The starting design is a nanobody set against a phage tail assembly protein from Eubacteriales, or possibly one domain of it. Every structure and binding verdict here comes from computation, not experiment.

Target sequence: MSKEKELNLKTVQEDAAEAERVAEEAKREQDAGSYTHTFKMPFQWKGRTFESLTFDWTVLKGKDHLEIEQELLAKGRTLVSPAFTGDFLAGMAARACTERDEKGKRVIDGQAVEEMDMADFQAITRKARGFLLRAG

Starting nanobody: EVQLVESGGGLVQPGGSLRLSCAASGFTFSIRAMAWFRQAPGKEREFVAESIRGRRANYGASVVGRFTMSRDDSKNTVYLQMNSLRAEDTAVYYCAARLTYNPDEPYEYWGQGTLVTVSS

Predicted starting complex, target first:
């Protein structure tokens, strides 16, 4: 974008075309950066009912990756490269989920994701895996 | 002890914009996360946005793409830029602070709220 700001009349037309390409590219990145999952059967978790959940992968940092690994190692899991296991991906989804209760506490943790019906679990964890592969 | 004071609420037309501020005072160095919540009449308090120190802001599904949270550490102040406002955004907006990074802990400090009304 900064290079397109060197403007004259001819450059204005060229910058408009470039701005459209940049906007489409940003839309693709935004589409890959979040996911709203709609449940066929509303998901029940600890007294709450969810018809949909939103996951914003862009909030995740390398620290989240390392913390999830430490949590799994504390549970006795062996992490085999390059495997992103289902419980690792559930942990990612939990950290990306936007749901908070009225006191600001996390509502959806990794266990919640693991307790979903298989189709919902696979849809959500597939999106988490896709984000990791595109970020790497 | 941490004190939070919200400001910037008011009346705005649908499609308009408003910027809320929350000034923190007291032991502000200990704050690890700040957040915005809102409560519409007759409804439970709803998460809007949070900024955890060292992480990108997180947004509730109903506001993502329209609201932006930002932070000015030199003033111990967080902001909520609200764009493309809708009638359903009408609520009292509360600022909150948490002294831990742990997302399983509740927000402990709350402001008194600032009213936002979106109406023609």
């Amino acid at each position: 974008m900064s290079k397109e700001k060197e403007l004259n009349l001819k450059t204005v037309q060229e910058d408009a075309a470039e701005a459209e390409r940049v906007a489409e590219e940003a839309k693709r990145e935004q589409d890959a950066g979040s996911y709203t999952h709609t449940f066929k059967m509303p998901f029940q978790w600890k007294g709450r009912t969810f018809e949909s959940l939103t996951f914003d992968w862009t909030v995740l940092k390398g620290k989240d990756h390392l913390e999830i690994e430490q949590e799994l190692l504390a549970k006795g899991r062996t992490l085999v490269s390059p495997a992103f296991t289902g419980d690792f991906l559930a942990g990612m989804a939990a950290r990306a989920c936007t749901e908070r209760d009225e006191k600001g506490k996390r509502v959806i943790d990794g266990q919640a994701v693991e307790e979903m019906d298989m189709a919902d679990f696979q849809a959500i964890t597939r999106k988490a895996r896709g984000f990791l592969l595109r970020a790497g | 002890e941490v004190q939070l004071v919200e400001s910037g609420g008011g009346l705005v037309q649908p499609g308009g914009s408003l910027r809320l501020s929350c000034a923190a005072s007291g032991f502000t160095f200990s704050i690890r996360a700040m957040a915005w919540f809102r409560q519409a009449p007759g409804k439970e308090r709803e998460f809007v946005a949070e900024s955890i120190r060292g992480r990108r802001a997180n947004y509730g599904a109903s506001v993502v793409g329209r609201f932006t949270m930002s932070r000015d550490d030199s003033k111990n102040t967080v902001y909520l830029q609200m764009n493309s406002l809708r009638a359903e955004d009408t609520a009292v907006y509360y600022c909150a602070a948490r002294l831990t990074y742990n997302p399983d802990e509740p927000y402990e400090y709350w402001g008194q709220g600032t009213l936002v009304t979106v109406s023609s």

Numbering is sequential along each chain, not by antibody convention. The nanobody sits mainly on a positively charged target loop, Arg100 to Arg106. Binder Glu50 (CDR2) and Asp104 (CDR3) form salt bridges with those arginines, respectively. Also in CDR3, Pro103 and Tyr107 make backbone-to-backbone hydrogen bonds with target Arg106 and Lys103, while Pro106 rests against target Lys103 and Lys105. Framework residues Phe37, Arg45, Phe47 and Trp110 meet the same loop, and CDR2 Arg55 pairs with Asp64 on a target helix.

Each mutant is made from, and compared with, the best design so far, called the parent sequence. Substitutions always refer to the binder.

The first mutant, Ala57→Lys, Tyr59→Asn and Pro106→Val, scores far below the parent sequence. In CDR2, Ala57 had no steady contact and Tyr59 only grazed target Thr98, whereas Pro106 lay against two target lysines. Losing its rigid ring may loosen CDR3, but the mutant cannot be placed reliably, and no substitution is isolated.

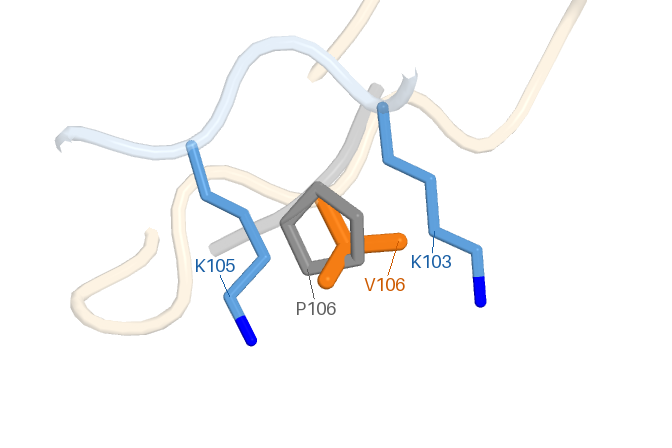
Pro106→Val overlaid on the parent pose near target Lys103 and Lys105, with the old side chain gray, the new one orange and target residues blue. The close-ups each come from a single predicted structure, whose polar contacts are dashed; some don't hold up in repeat predictions, and the text doesn't count them.

With Glu50→Val, Gly54→Asp, Arg56→Ser and Tyr107→His, predicted binding is greatly reduced. No dependable pose emerges. Valine cannot replace the salt bridge from Glu50 to target Arg100, a plausible cost, though histidine may also disturb the fit Tyr107 had against target Gly104.

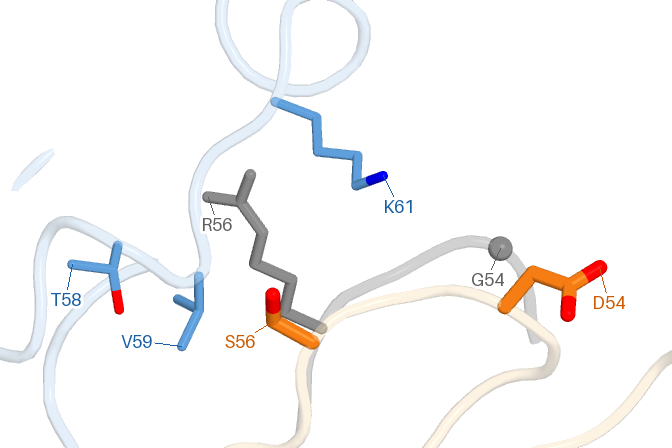
Arg56→Ser and Gly54→Asp overlaid on the parent pose, near target Thr58, Val59 and Lys61.

Phe29→Ser, Pro103→Ala and Glu105→Leu together come out ahead in the prediction. Ala103 keeps proline's backbone bond and packing with target Arg106, position 105 still only brushes target Gly104 and Lys105, and position 29 in CDR1 has no steady contact either way. The contacts do not explain the gain. All three substitutions carry forward.

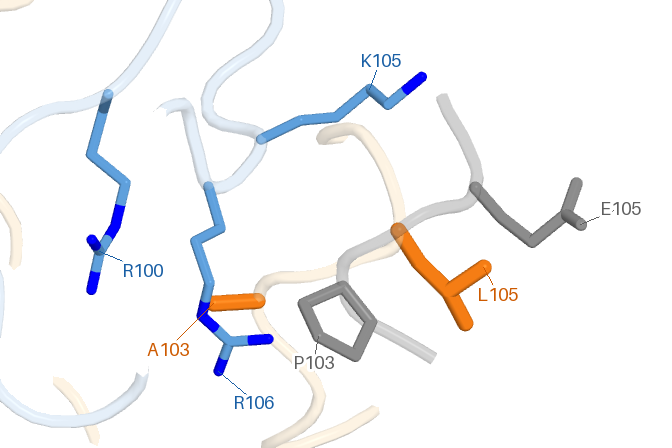
Pro103→Ala and Glu105→Leu beside target Arg100, Lys105 and Arg106.

Arg32→Gln, Gly54→Asp, Arg56→Lys and Ala57→Pro are predicted to stabilize the complex. In CDR2, two glancing contacts become specific: Asp54 makes a backbone hydrogen bond with target Lys61, and Lys56 forms a salt bridge with target Asp56 and a hydrogen bond with Thr58. Binder Tyr101 also gains packing and a hydrogen bond with target Glu67, while positions 32 and 57 remain without steady contacts. Better seating of CDR2 may be responsible, and all four join the parent sequence.

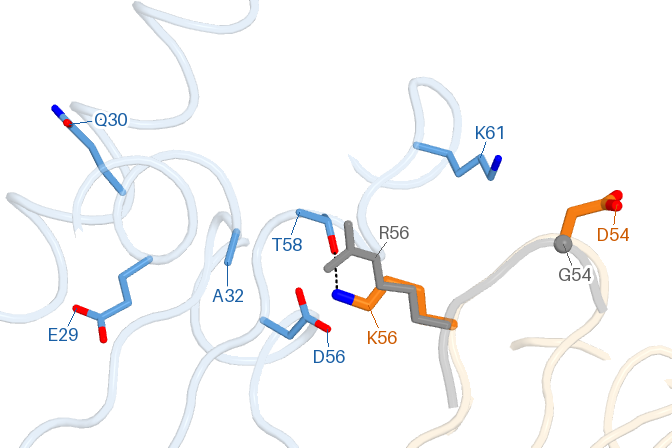
Arg56→Lys and Gly54→Asp with target residues including Asp56, Thr58 and Lys61.

The pair Asp54→Tyr and Arg55→Asp comes out far behind in the prediction. Tyr54 loses the bond to target Lys61, and Asp55 pairs with that lysine, giving up arginine's bridge to target Asp64. Binder Tyr101 also stops packing against target Glu67. A new salt bridge apparently need not repay the contacts it displaces.

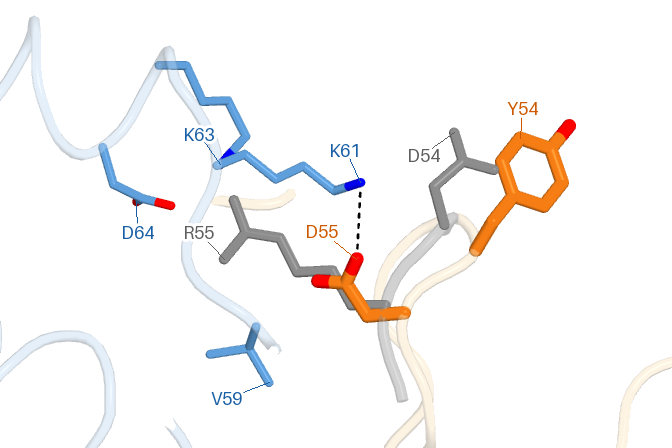
Arg55→Asp and Asp54→Tyr near target Val59, Lys61, Lys63 and Asp64.

A mutant carrying Lys56→Tyr and Tyr101→Trp scores below the parent sequence. The new rings lie against target Thr58 and Glu67, respectively, but the hydrogen bonds to both disappear, as does the bridge to target Asp56. Aromatic bulk seems a poor exchange on this polar surface.

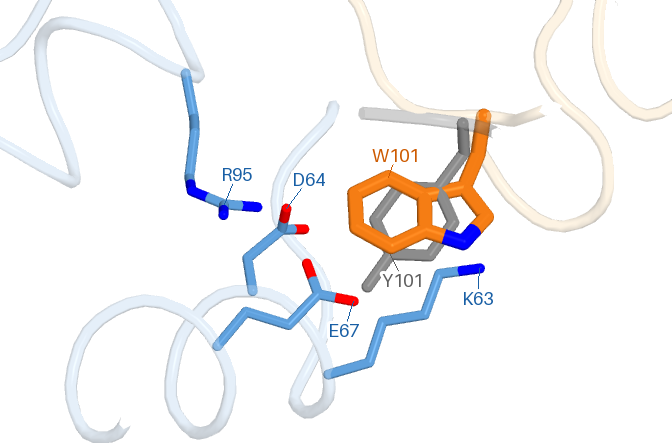
Tyr101→Trp beside target Lys63, Asp64, Glu67 and Arg95.

Asp54→Lys, Tyr101→Arg, Asp104→Asn and Tyr107→Arg are predicted to destabilize the complex severely. Without a credible pose, the old contacts are the only guide. Positive charges arrive at sites that faced target Lys61, Lys63 and Lys103, while the acid paired with Arg106 is neutralized, so charge mismatch is a likely cause.

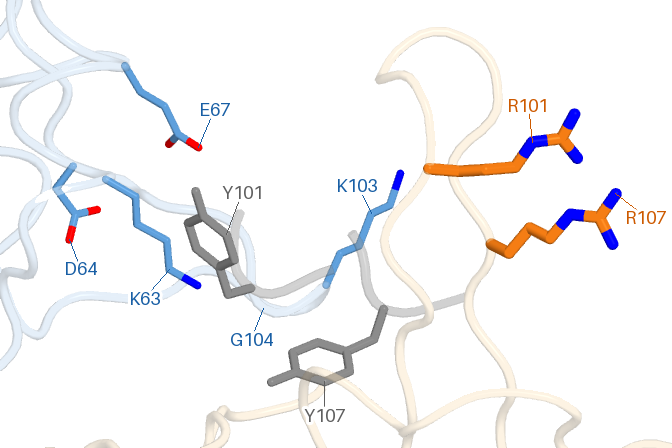
Tyr101→Arg and Tyr107→Arg overlaid on the parent pose, near target Lys63, Glu67, Lys103 and Gly104.

After Asp104→Trp and Pro106→Tyr, predicted binding is sharply reduced. The nanobody's placement becomes uncertain. Tryptophan has no charge to offer target Arg106, and two large rings may crowd the loop where aspartate and the compact proline sat.

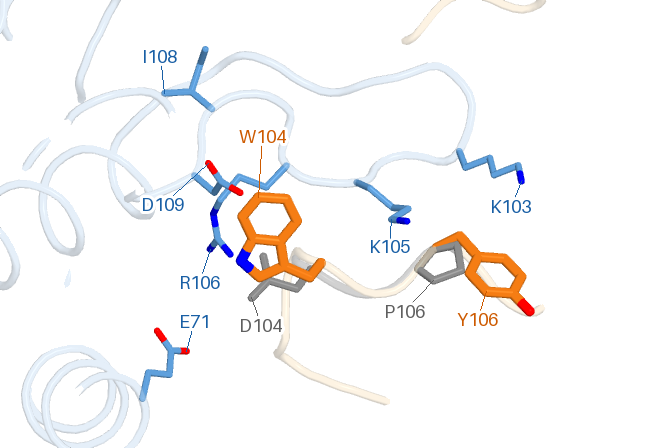
Asp104→Trp and Pro106→Tyr overlaid on the parent pose, near target Lys103, Lys105 and Arg106.

Asn102→Gln with Pro106→Phe scores far below the parent sequence. This mutant also lacks a trustworthy pose. Asn102 only skimmed target Arg106, so suspicion falls on losing proline's fit against target Lys103 and Lys105. Valine, tyrosine and phenylalanine at 106 all accompany large losses, though never as lone substitutions.

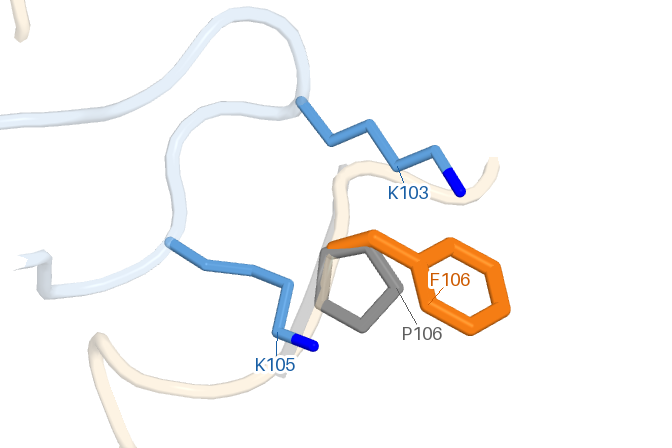
Pro106→Phe overlaid on the parent pose beside target Lys103 and Lys105.

Combining Glu50→Arg and Arg55→Ile puts the mutant far behind in the prediction. No reliable arrangement is found. Arginine at 50 would be expected to repel target Arg100, which glutamate attracted, and isoleucine cannot maintain the charge pair with target Asp64.

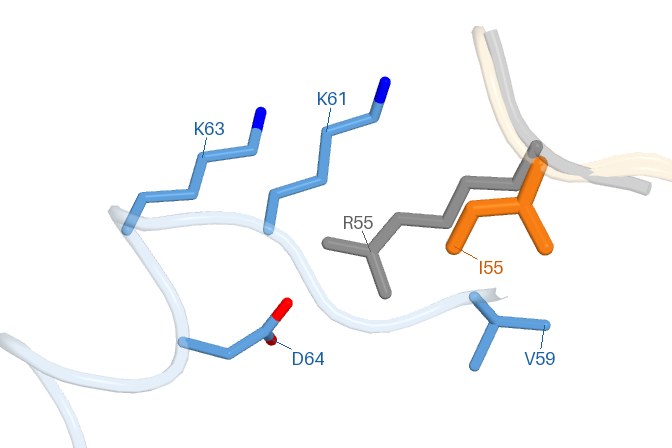
Arg55→Ile overlaid on the parent pose near target Val59, Lys61, Lys63 and Asp64.

For Lys56→Ser, Asn102→Tyr and Ala103→Gln, predicted binding is much reduced. Gln103 preserves the contacts with target Arg106, and binder Asp104 adds packing there, while Tyr102 makes no steady contact. The short Ser56 loses lysine's bonds to target Asp56 and Thr58, and binder Tyr101 loses its packing against target Glu67. These losses away from the basic loop may contribute.

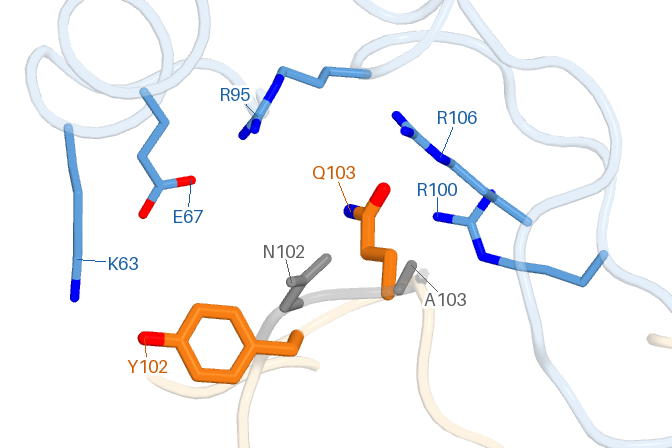
Ala103→Gln and Asn102→Tyr with target Lys63, Glu67, Arg95, Arg100 and Arg106.

Tyr101→Glu with Ala103→Val scores above the parent sequence. Glu101 trades tyrosine's packing and its hydrogen bond to target Glu67 for a salt bridge with Lys63 on the target helix. Val103 keeps the contacts with target Arg106, and its branched side chain also reaches Arg100. Either the charge match or the added packing could explain the gain, and both substitutions are kept.

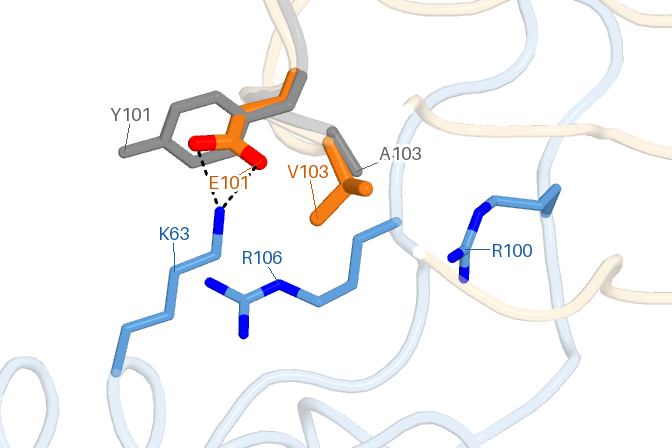
Ala103→Val and Tyr101→Glu near target Lys63, Arg100 and Arg106, with the old binder overlaid on the new pose.

Lys56→Gly and Tyr107→Val are predicted to destabilize the complex greatly. In the current parent sequence, Lys56 simply rests against target Thr58, and glycine removes that contact. Val107 retains its backbone bond but packs against target Lys103 instead of Gly104. Binder Phe37 and Asn58 lose their hold on target Lys103 and Thr98, respectively, and binder Arg98 approaches the like-charged target Arg100, suggesting that the disturbance spreads.

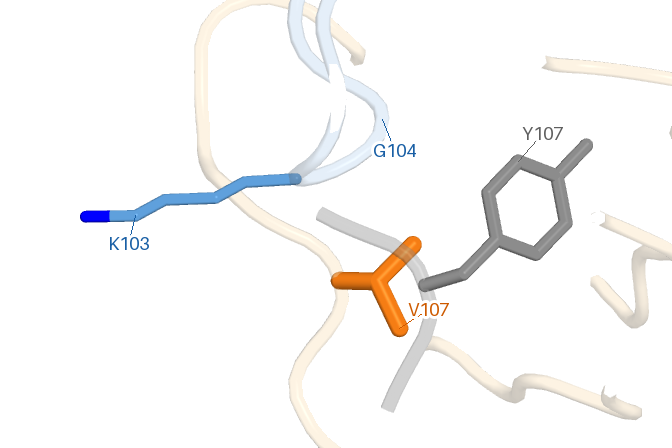
Tyr107→Val beside target Lys103 and Gly104.

The mutant with Arg55→His, Pro57→Ser, Tyr59→Leu and Asp104→Ala comes out far behind in the prediction. His55 merely leans on target Val59, where arginine bonded to that residue's backbone and to Asp64. Ala104 gives up the bridge to target Arg106, and light contacts at 57 and 59 vanish. The pose shifts and binder Asp54 loses its bond to target Lys61, plausibly because charged anchors are missing from both CDRs.

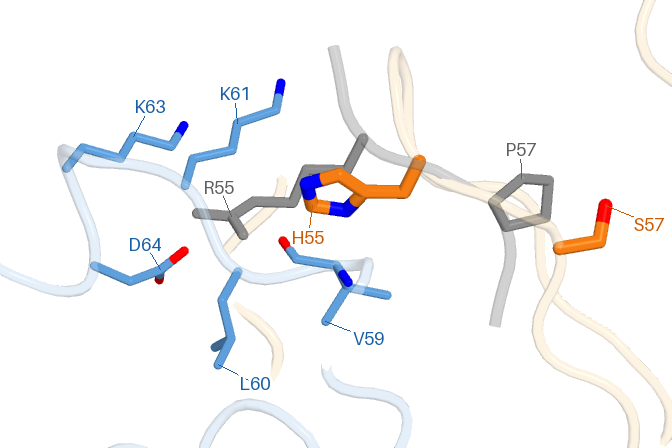
Arg55→His and Pro57→Ser near target Val59, Leu60, Lys61, Lys63 and Asp64.

Arg55→Met, Tyr59→Ser, Val103→Asp and Tyr107→Trp leave predicted binding greatly reduced. The pose is too uncertain to read. Methionine cannot form arginine's bridge to target Asp64, and the changes at 103 and 107 may spoil packing along the basic loop, even though aspartate looks complementary in charge.

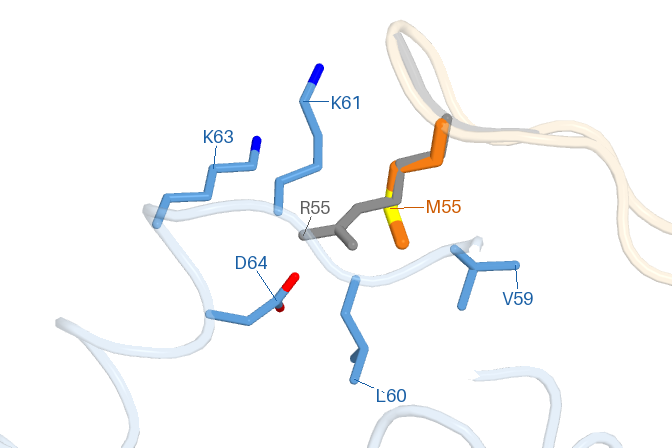
Arg55→Met overlaid on the parent pose near target Val59, Lys61, Lys63 and Asp64.

With Glu50→Gln, Asp54→Tyr and Tyr107→Gln, the mutant scores far below the parent sequence. It has no convincing placement. Gln50 keeps glutamate's shape without its charge, which may weaken the hold on target Arg100, but the residues that met target Lys61 and Gly104 change too.

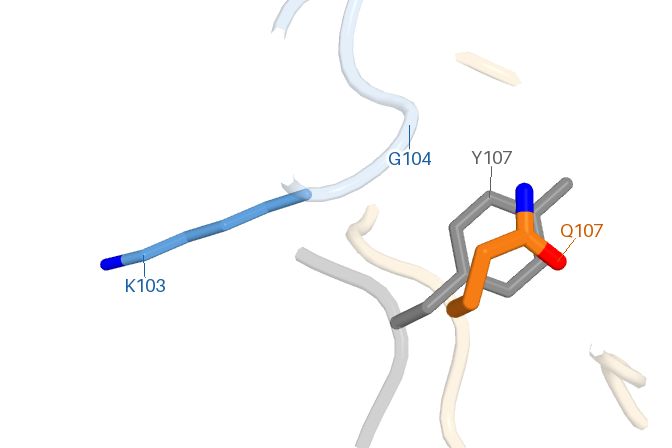
Tyr107→Gln overlaid on the parent pose beside target Lys103 and Gly104.

The best design overall carries Phe29→Ser, Arg32→Gln, Gly54→Asp, Arg56→Lys, Ala57→Pro, Tyr101→Glu, Pro103→Val (by way of alanine) and Glu105→Leu. It comes out far ahead of the start in the prediction, with moderate confidence in its modelled interface.

Its sequence: EVQLVESGGGLVQPGGSLRLSCAASGFTSSIQAMAWFRQAPGKEREFVAESIRDRKPNYGASVVGRFTMSRDDSKNTVYLQMNSLRAEDTAVYYCAARLTENVDLPYEYWGQGTLVTVSS

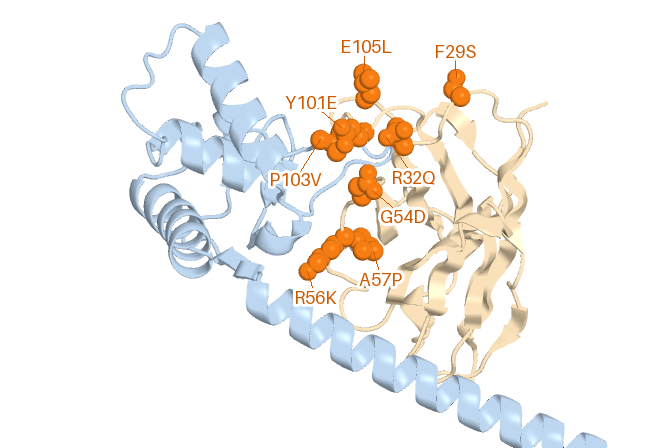
The whole final complex, with the target pale blue, the binder pale orange and side chains that differ from the start as orange spheres.

Against this target, the predictions favor a binder that meets exposed positive charges with well-placed acids: Glu50 for target Arg100, Asp104 for Arg106 and Glu101 for Lys63. They also favor a CDR3 that follows the basic loop through backbone hydrogen bonds, with a compact nonpolar residue at 103, proline at 106 and tyrosine at 107, supported by framework Phe37, Arg45 and Phe47. In CDR2, the preferred set is Asp54 by target Lys61, Arg55 paired with target Asp64, Lys56 against target Thr58 and Asn58 against target Thr98.

The predictions disfavor neutralizing or reversing the charges at 50, 55 and 104, adding positive residues opposite the target's lysines, shortening Lys56, and replacing Pro106 or Tyr107. Because every mutant changes several residues, each single-position preference remains an inference.